User: The target is a cupredoxin domain-containing protein from an Alphaproteobacteria bacterium: MSKKFAVVLVGMMSVLAVHAQADDMQQIPLHIKDHAFVPAEVKVPADKKFKLVITNDDDNAAEFESSELNREKVVAGHGEITVFIGPLSAGTYGFYDDFHRDTTGKLVAQP

The starting binder is a nanobody: DVQLVESGGGVVQPGGSLRLSCVASGYFFPVKSSGWYRQAPGKEREKVAHIDEGTETLYADSAKGRFTISRDESKNTVYLQMNSLRPEDTAAYYCRAQPNPGMPDYWGQGTLVTVSS

The two are predicted to dock like this:
């Protein structure tokens, strides 16, 4: 005579909160206007990736160029580009416009 | 070793034309972009033309409508066709190739263009 004992287990169902991570990367604006980067000194996060969104408000072609950042991106007049940068160690990183060499700026990476 | 060698410079009268060539030799791989630069005496080097991997081109205002950059990938050669030349176009012209992110850029040694009567 076999008796089957049903053991009732109280199951703990954990609700996992899933966070969307598609938009975690910070976007930092930078403009080119009147042959100048605006702002000329751009504060950026150290040790994190970020997007630099560059808008050329001038009619002429321009460029975001930096050997320190290993980046060279042209932007048409009235164009917009996105440049992915980082992670950067804390410090200062220079950039310039090769189409107008007097036009310079810097990123300042801060913790 | 990758070398870029410019040729086609010379002395030309105002209104004349020249075609510059930049041949890459040694190790070859697809380049992301190429450009032509010039440096006149007493001035900083400036970019005059840009061509990227997808054949998109951009020009300095001083070159627009007169200069044309082109690329022949089968010959590892980048060209600059210069028309309607002016005395202010007198400079040493350099080519630049940017192979891939994280690799050094390559520069030619330059070719001299003199526009004078």
């Amino acid at each position: 005579m076999s008796k089957k004992f049903a053991v009732v287990l109280v199951g703990m169902m954990s609700v996992l909160a899933v966070h969307a991570q598609a938009d975690d990367m910070q976007q930092i604006p930078l403009h080119i206007k009147d042959h100048a980067f605006v702002p000329a000194e751009v504060k950026v996060p150290a040790d994190k990736k970020f997007k630099l969104v560059i808008t050329n408000d001038d009619d002429n072609a321009a460029e975001f160029e930096s050997s320190e950042l290993n980046r060279e991106k042209v932007v048409a007049g009235h164009g917009e580009i996105t440049v992915f940068i980082g992670p950067l160690s804390a410090g200062t990183y220079g950039f310039y416009d090769d189409f107008h060499r007097d036009t310079t700026g810097k990123l300042v990476a801060q913790p | 070793d990758v070398q870029l060698v410019e040729s086609g410079g010379g002395v030309v009268q105002p209104g004349g034309s020249l075609r510059l060539s930049c041949v890459a030799s040694g190790y070859f791989f697809p380049v992301k972009s190429s450009g032509w630069y010039r440096q006149a005496p007493g001035k900083e080097r400036e970019k005059v033309a840009h061509i990227d991997e997808g054949t998109e081109t951009l020009y300095a205002d001083s070159a627009k409508g007169r200069f044309t950059i082109s690329r022949d990938e089968s010959k590892n050669t980048v060209y600059l066709q210069m028309n309607s030349l002016r005395p202010e176009d007198t400079a040493a012209y350099y080519c630049r190739a940017q192979p891939n992110p994280g690799m050094p850029d390559y520069w030619g040694q330059g070719t001299l263009v003199t526009v004078s009567s």

What does the site look like?

Model: The structures here are predictions, and every change in binding is a computational model's assessment of them, with nothing measured. Numbering runs sequentially along each chain, without an antibody scheme.

The target presents an acidic patch of Glu63, Glu65, Glu72 and Asp98, along with nonpolar Ala61, Val74, Ala76 and Phe99. The binder's framework Lys47 forms salt bridges with Glu63 and Glu72, and its Tyr37 hydrogen-bonds to Asp98. Its CDR2 reaches the nonpolar surface, while its CDR3 faces the acids.

User: What does Leu58Phe + Tyr59Trp do to the binder?

Model: This mutant is a poorer predicted binder. In CDR2, Leu58 rests on the target's Ala61, Val74 and Ala76, while Tyr59 grazes Ala61 and Phe99. With both enlarged, the binder cannot be placed reliably, so there are no new contacts to compare.

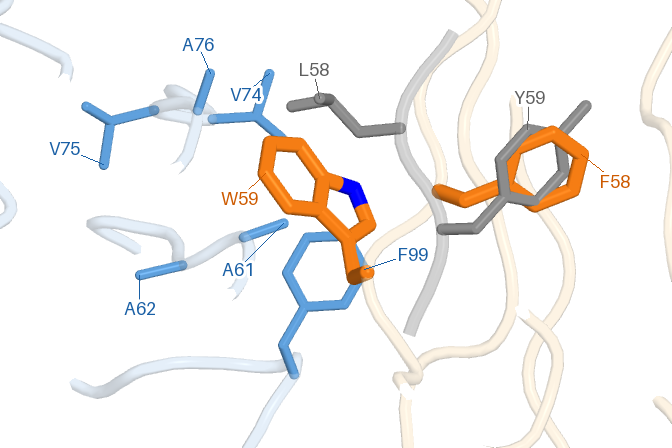
Leu58Phe + Tyr59Trp overlaid on the earlier pose, with old side chains gray, new ones orange and target residues, including Ala61, Val74 and Phe99, blue. Dashes in these pictures mark polar contacts in a single prediction; the discussion ignores those that don't recur across predictions.

User: And Ser33Thr + Arg96Asn?

Model: Computed binding goes down, and the pose is uncertain. Ser33 in CDR1 only brushes the target's Glu72, but Arg96 in CDR3 forms salt bridges with Glu65 and Asp98. Neutral asparagine cannot supply that charge, a plausible cause of the loss.

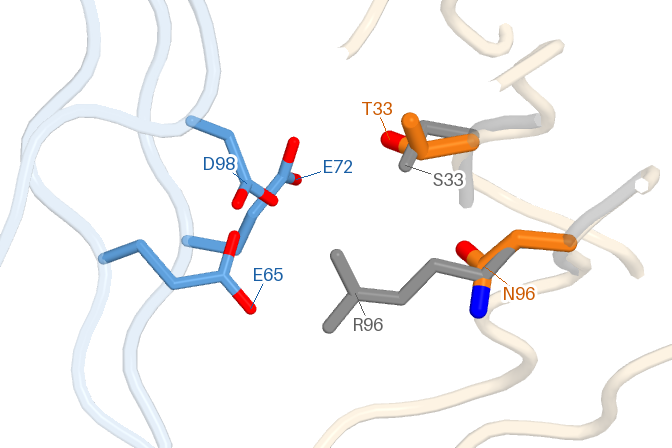
Ser33Thr + Arg96Asn overlaid on the earlier pose, by target Glu65, Glu72 and Asp98.

User: What about Gln98Asp + Met103Leu, both in CDR3?

Model: It is predicted to impair binding, with no dependable pose. The binder's Gln98 hydrogen-bonds to the target's Glu72, whereas Met103 has no lasting contact. Aspartate would replace a hydrogen-bond donor with a negative charge beside an acid.

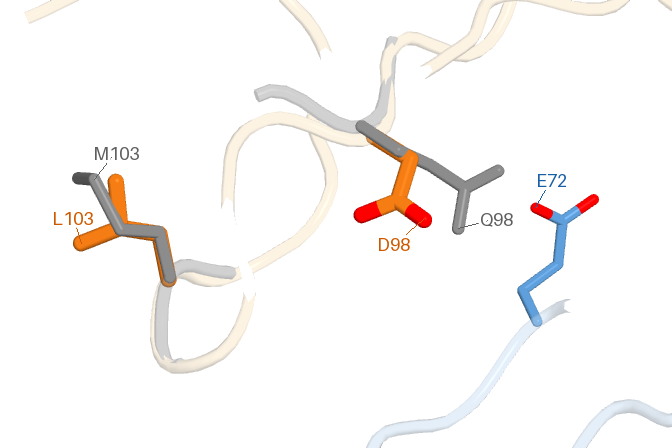
Gln98Asp + Met103Leu overlaid on the earlier pose, by target Glu72.

User: How does Arg96Asp + Gln98Met fare?

Model: It is predicted to bind more weakly, and its placement is unresolved. Aspartate reverses the charge facing the target's Glu65 and Asp98, and methionine cannot make glutamine's hydrogen bond to Glu72. Either could matter.

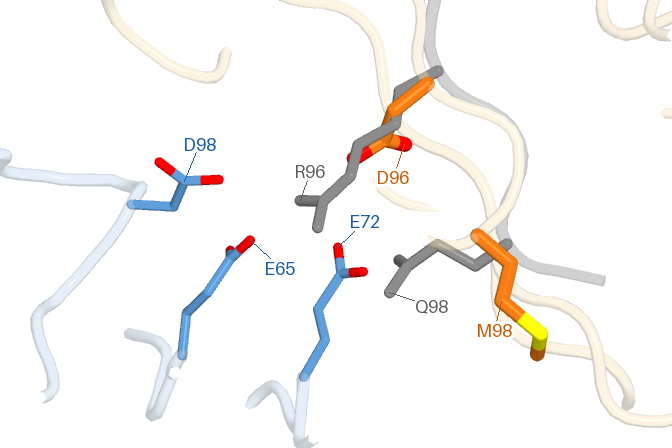
Arg96Asp + Gln98Met near target Glu65, Glu72 and Asp98.

User: What happens with Ser33Tyr + Tyr59Pro?

Model: The pair is predicted to be deleterious. Both original residues touch the target only lightly, and the mutant has no trustworthy pose. Tyrosine might crowd the target's Glu72, or proline might distort the CDR2 backbone.

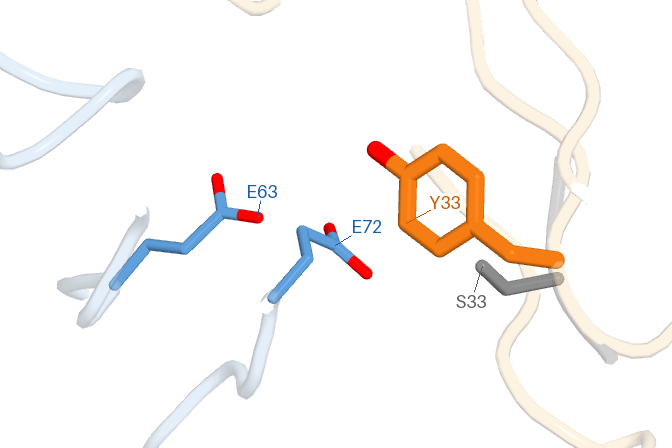
Ser33Tyr overlaid on the earlier pose, by target Glu63 and Glu72.

User: And Thr57Gln + Leu58Phe?

Model: This is a better predicted binder, and it becomes the working design. Phe58 covers the same target residues as leucine did, Ala61, Val74 and Ala76, and its broad ring may fit them more fully. Position 57 makes no stable contact before or after, and the binder's Lys47 loses a backbone hydrogen bond to the target's Asp98.

Neither edit is isolated, but the result suggests that Trp59 was the difficulty in the earlier Phe58 mutant.

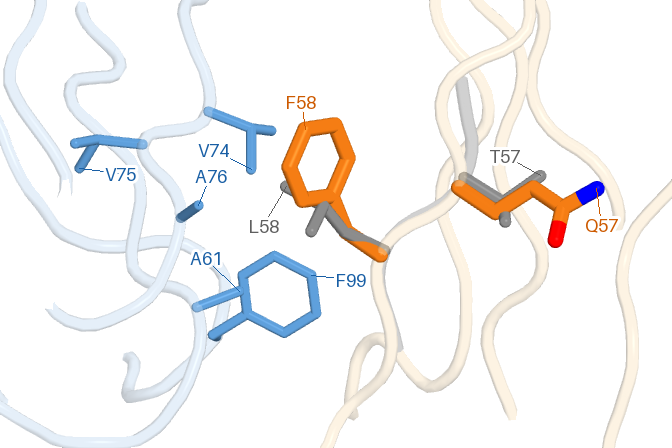
Thr57Gln + Leu58Phe near target Ala61, Val74 and Ala76.

User: What does Lys32Leu + Pro101Ile do?

Model: Computed binding falls. In CDR1, leucine loses Lys32's faint contact with the target's Glu72. In CDR3, Ile101 skims Asn70, as proline did, and also Arg71. These small shifts explain little, though losing a positive charge or proline's rigidity could contribute.

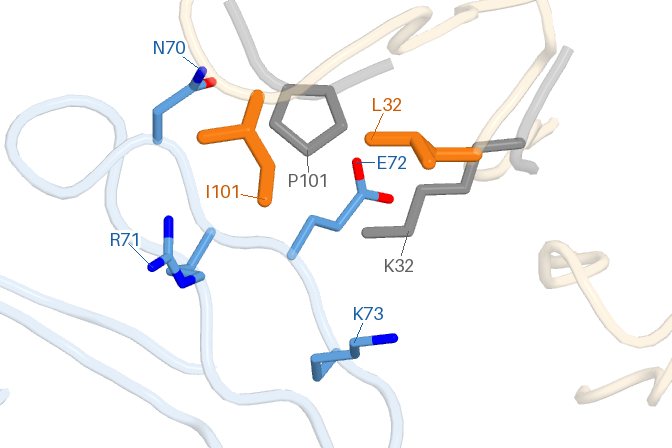
Lys32Leu + Pro101Ile near target Asn70, Arg71 and Glu72.

User: How about Ser33Tyr + Tyr59Glu?

Model: It is predicted to bind much more weakly, with no reliable pose. In the working design, Ser33 hydrogen-bonds to the target's Glu72, and a bulky tyrosine may not fit there. Glu59 also puts a charge where a ring lay near the target's Ala61 and Phe99.

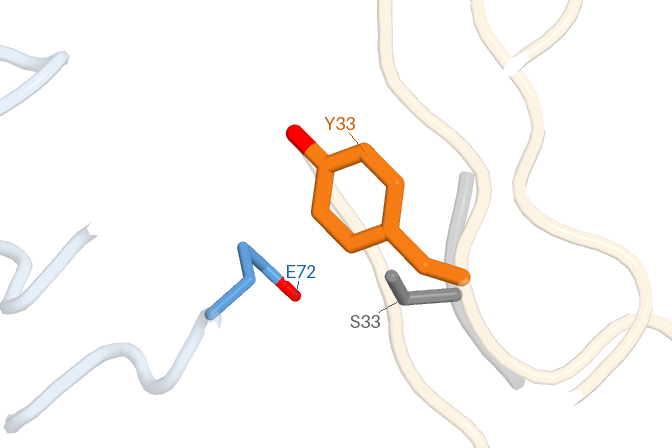
Ser33Tyr overlaid on the earlier pose, by target Glu72.

User: And His50Tyr + Tyr59Ile?

Model: This is a far poorer predicted binder, whose position is uncertain. His50 in CDR2 hydrogen-bonds to the target's Glu72 and leans on Val74. Tyrosine may be too long for that spot, although the loss of the ring at 59 could also be responsible.

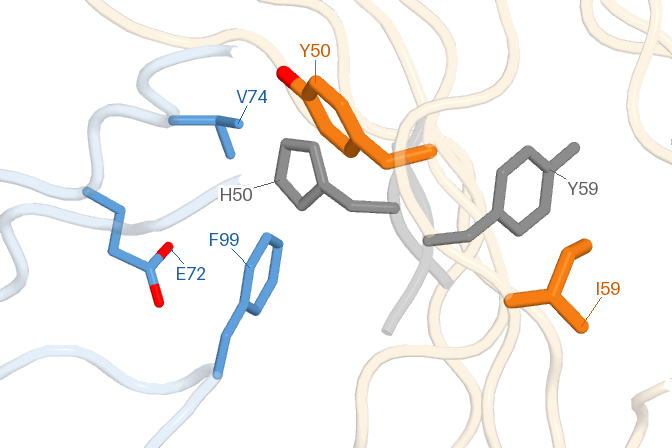
His50Tyr + Tyr59Ile near target Glu72, Val74 and Phe99.

User: What comes of Lys32Tyr + Phe58Val?

Model: Computed binding drops sharply, and no clear pose emerges. Valine is probably too small to span the target's Ala61, Val74 and Ala76 as Phe58 does. Tyr32 also removes a positive charge near Glu72.

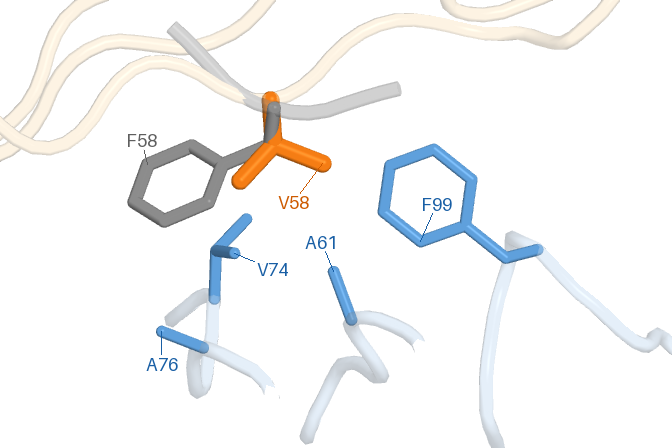
Phe58Val near target Ala61, Val74, Ala76 and Phe99.

User: What about Gln98Thr + Gly102Thr?

Model: It is predicted to impair binding severely, leaving the pose in doubt. The binder's Gln98 lies against the target's Glu72, and Gly102 just reaches Asn70. Threonine is shorter than glutamine and less flexible than glycine, so either edit could disturb CDR3's fit.

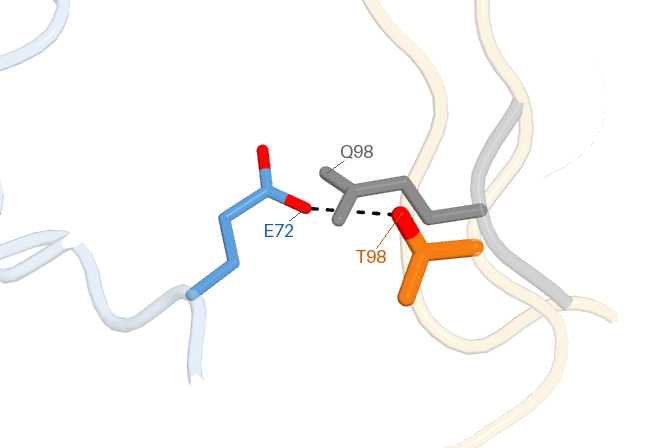
Gln98Thr beside target Glu72.

User: And Tyr59Ile + Gln98Asn?

Model: The pair is predicted to be strongly deleterious, without a settled pose. Asparagine keeps glutamine's amide but may fall short of the target's Glu72. Ile59 again removes the ring near Ala61 and Phe99, so the causes cannot be separated.

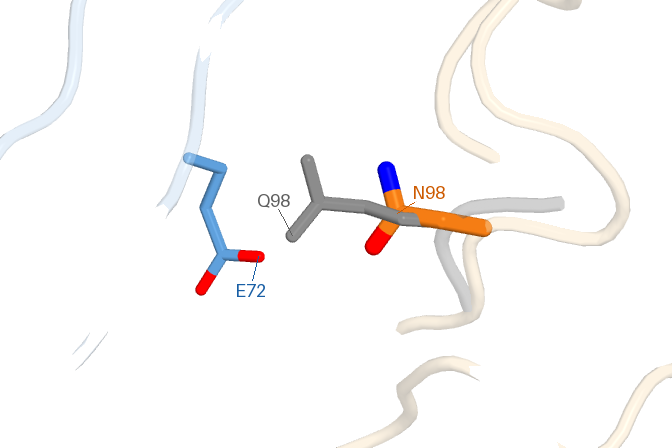
Gln98Asn overlaid on the earlier pose, by target Glu72.

User: How does Lys32Glu + Gly102Asp do?

Model: Computed binding goes down steeply, and the binder's placement is unclear. The old residues make only glancing contacts with the target's Glu72 and Asn70. Both replacements bring negative charge toward an acidic surface, so repulsion is a reasonable guess.

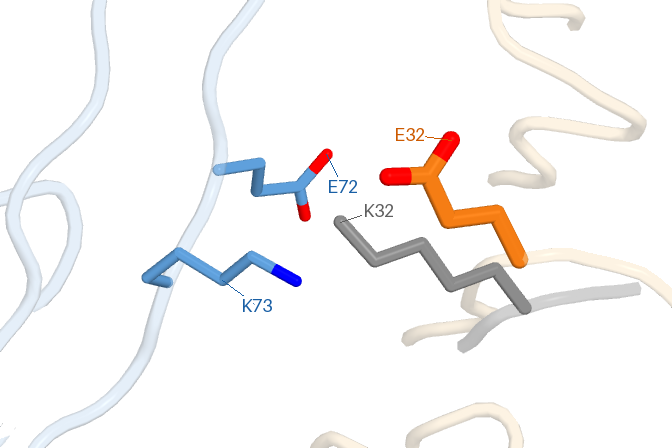
Lys32Glu near target Glu72 and Lys73.

User: What does Val31Ile + Asp105Arg do?

Model: It is predicted to improve binding, and both edits join the working design. Asp105 in CDR3 sat near the target's Glu65, like charge against like. Arg105 forms a salt bridge with that glutamate, hydrogen-bonds to Ser67 and lies against Glu72. Elsewhere, the binder's Arg96 gains a salt bridge to Glu72, and its Glu44 no longer sits close to the target's Asp102.

Position 31 in CDR1 has no persistent contact either way. The charge reversal is therefore the likelier explanation, though it is not tested alone.

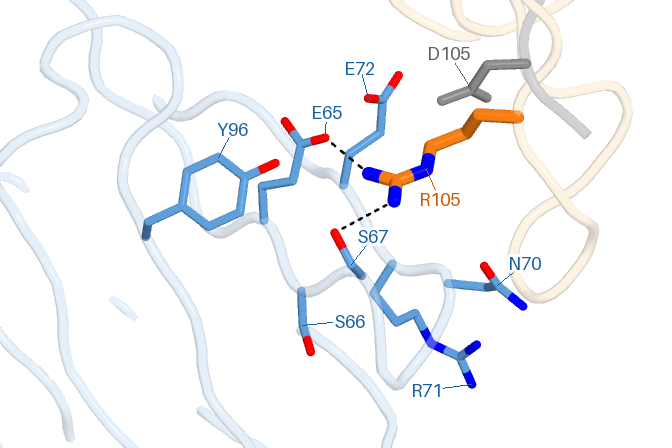
Asp105Arg near target Glu65, Ser67 and Glu72.

User: And Thr55Asn + Arg96Lys?

Model: This mutant is predicted to bind more tightly and takes over as the working design. Lys96 keeps arginine's salt bridges to the target's Glu65, Glu72 and Asp98, while position 55 in CDR2 stays clear of the target. The contacts do not account for the gain.

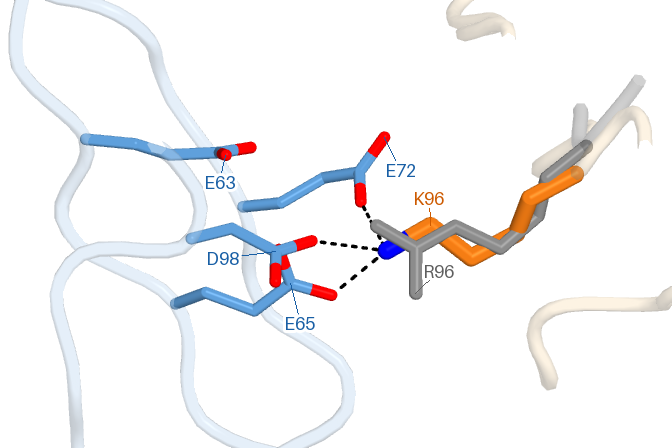
Arg96Lys among target Glu63, Glu65, Glu72 and Asp98.

User: What about Pro104Arg + Arg105His?

Model: It is a poorer predicted binder. In the working design, Arg105 pairs with the target's Glu65 and Glu72 and also contacts Ser67 and Asn70. Shorter, mostly neutral histidine keeps only Glu72, through packing and a hydrogen bond. Arg104 merely grazes Asn70, as proline did, so moving the charge along the loop apparently does not compensate. The binder's Lys47 gains a salt bridge to Glu72, but its Ser33 loses a hydrogen bond there.

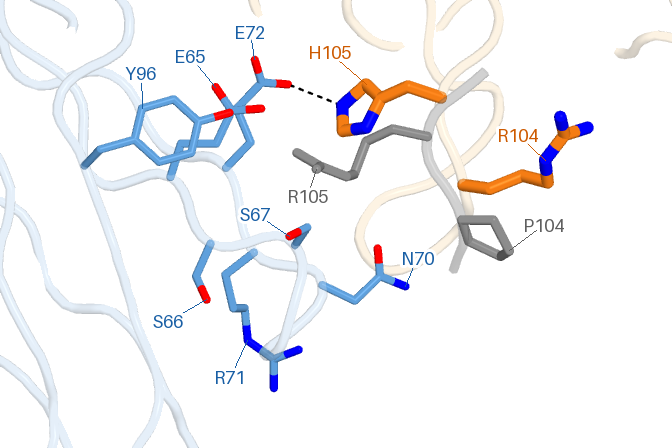
Pro104Arg + Arg105His near target Glu65, Ser67, Asn70 and Glu72.

User: How does Phe58Arg + Pro104Leu fare?

Model: Computed binding goes down a long way. Arg58 still lies on the target's Ala61, Val74 and Ala76, but brings a charge to a nonpolar patch. Leu104 loses proline's light touch on Asn70, and the binder's Gln98 and Gly102 lose their hydrogen bonds to that residue's backbone, suggesting a shifted CDR3. Ser33's bond to Glu72 also goes, and added contacts from the binder's Lys47 and Asp61 do not appear to offset these losses.

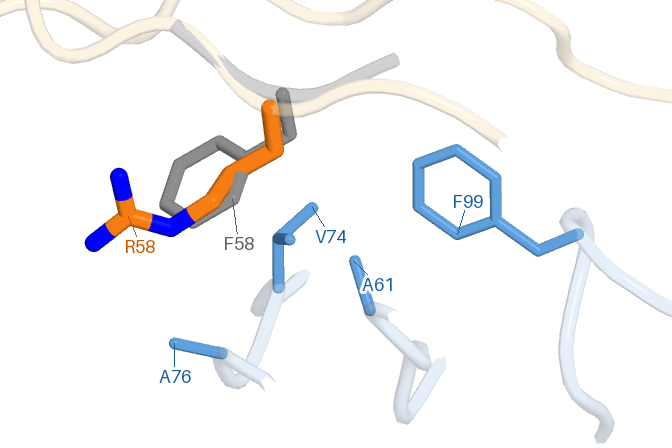
Phe58Arg near target Ala61, Val74, Ala76 and Phe99.

User: And His50Met + Lys96Asn?

Model: It is predicted to bind far more weakly, with no credible pose. Asparagine cannot replace Lys96's salt bridges to the target's Glu65, Glu72 and Asp98, echoing the earlier mutants that lost this charge. Methionine also replaces the histidine ring resting on Val74, which may add to the effect.

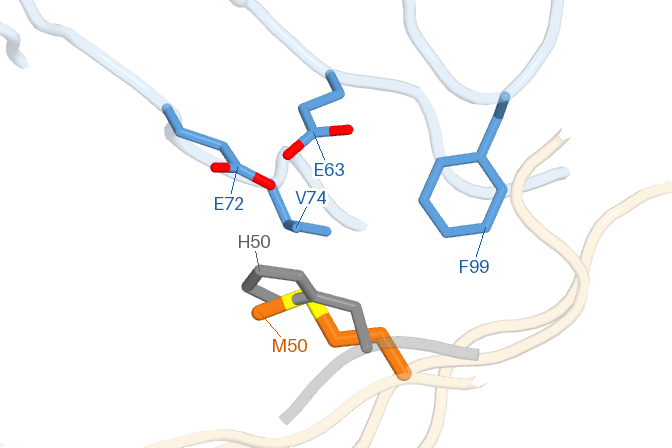
His50Met near target Glu63, Glu72, Val74 and Phe99.

User: Which design comes out best overall?

Model: The working design with Val31Ile + Thr55Asn + Thr57Gln + Leu58Phe + Arg96Lys + Asp105Arg. It is a far better predicted binder than the start, although its modelled interface is only moderately certain.

Its sequence is: DVQLVESGGGVVQPGGSLRLSCVASGYFFPIKSSGWYRQAPGKEREKVAHIDEGNEQFYADSAKGRFTISRDESKNTVYLQMNSLRPEDTAAYYCKAQPNPGMPRYWGQGTLVTVSS

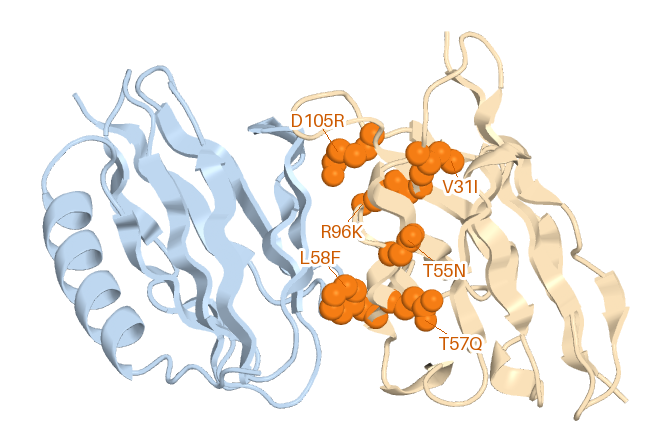
The final complex, with the target pale blue, the binder pale orange and side chains that differ from the start as orange spheres.

User: So what does this target want from a binder?

Model: The predictions favor positive charge against its acidic patch: lysine or arginine at binder position 96 for Glu65, Glu72 and Asp98, and arginine at 105 for Glu65, Glu72 and Ser67. In the framework, Lys47 pairs with the target's Glu63 and Tyr37 hydrogen-bonds to Asp98, though neither is varied. The target's Ala61, Val74 and Ala76 seem to suit a large nonpolar residue at 58, such as phenylalanine, with the binder's His50 alongside on Val74.

They also favor keeping the binder's small Ser33 for its hydrogen bond to Glu72, and its Gln98 and Gly102 for theirs to the backbone of Asn70. Tyr59 touches little, yet every mutant replacing it fares worse. Since all edits come in pairs, these preferences are inferences. The things to avoid appear to be acidic residues facing the acidic patch, loss of charge at 96 or 105, a bulky ring at 33, and a small or charged side chain at 58.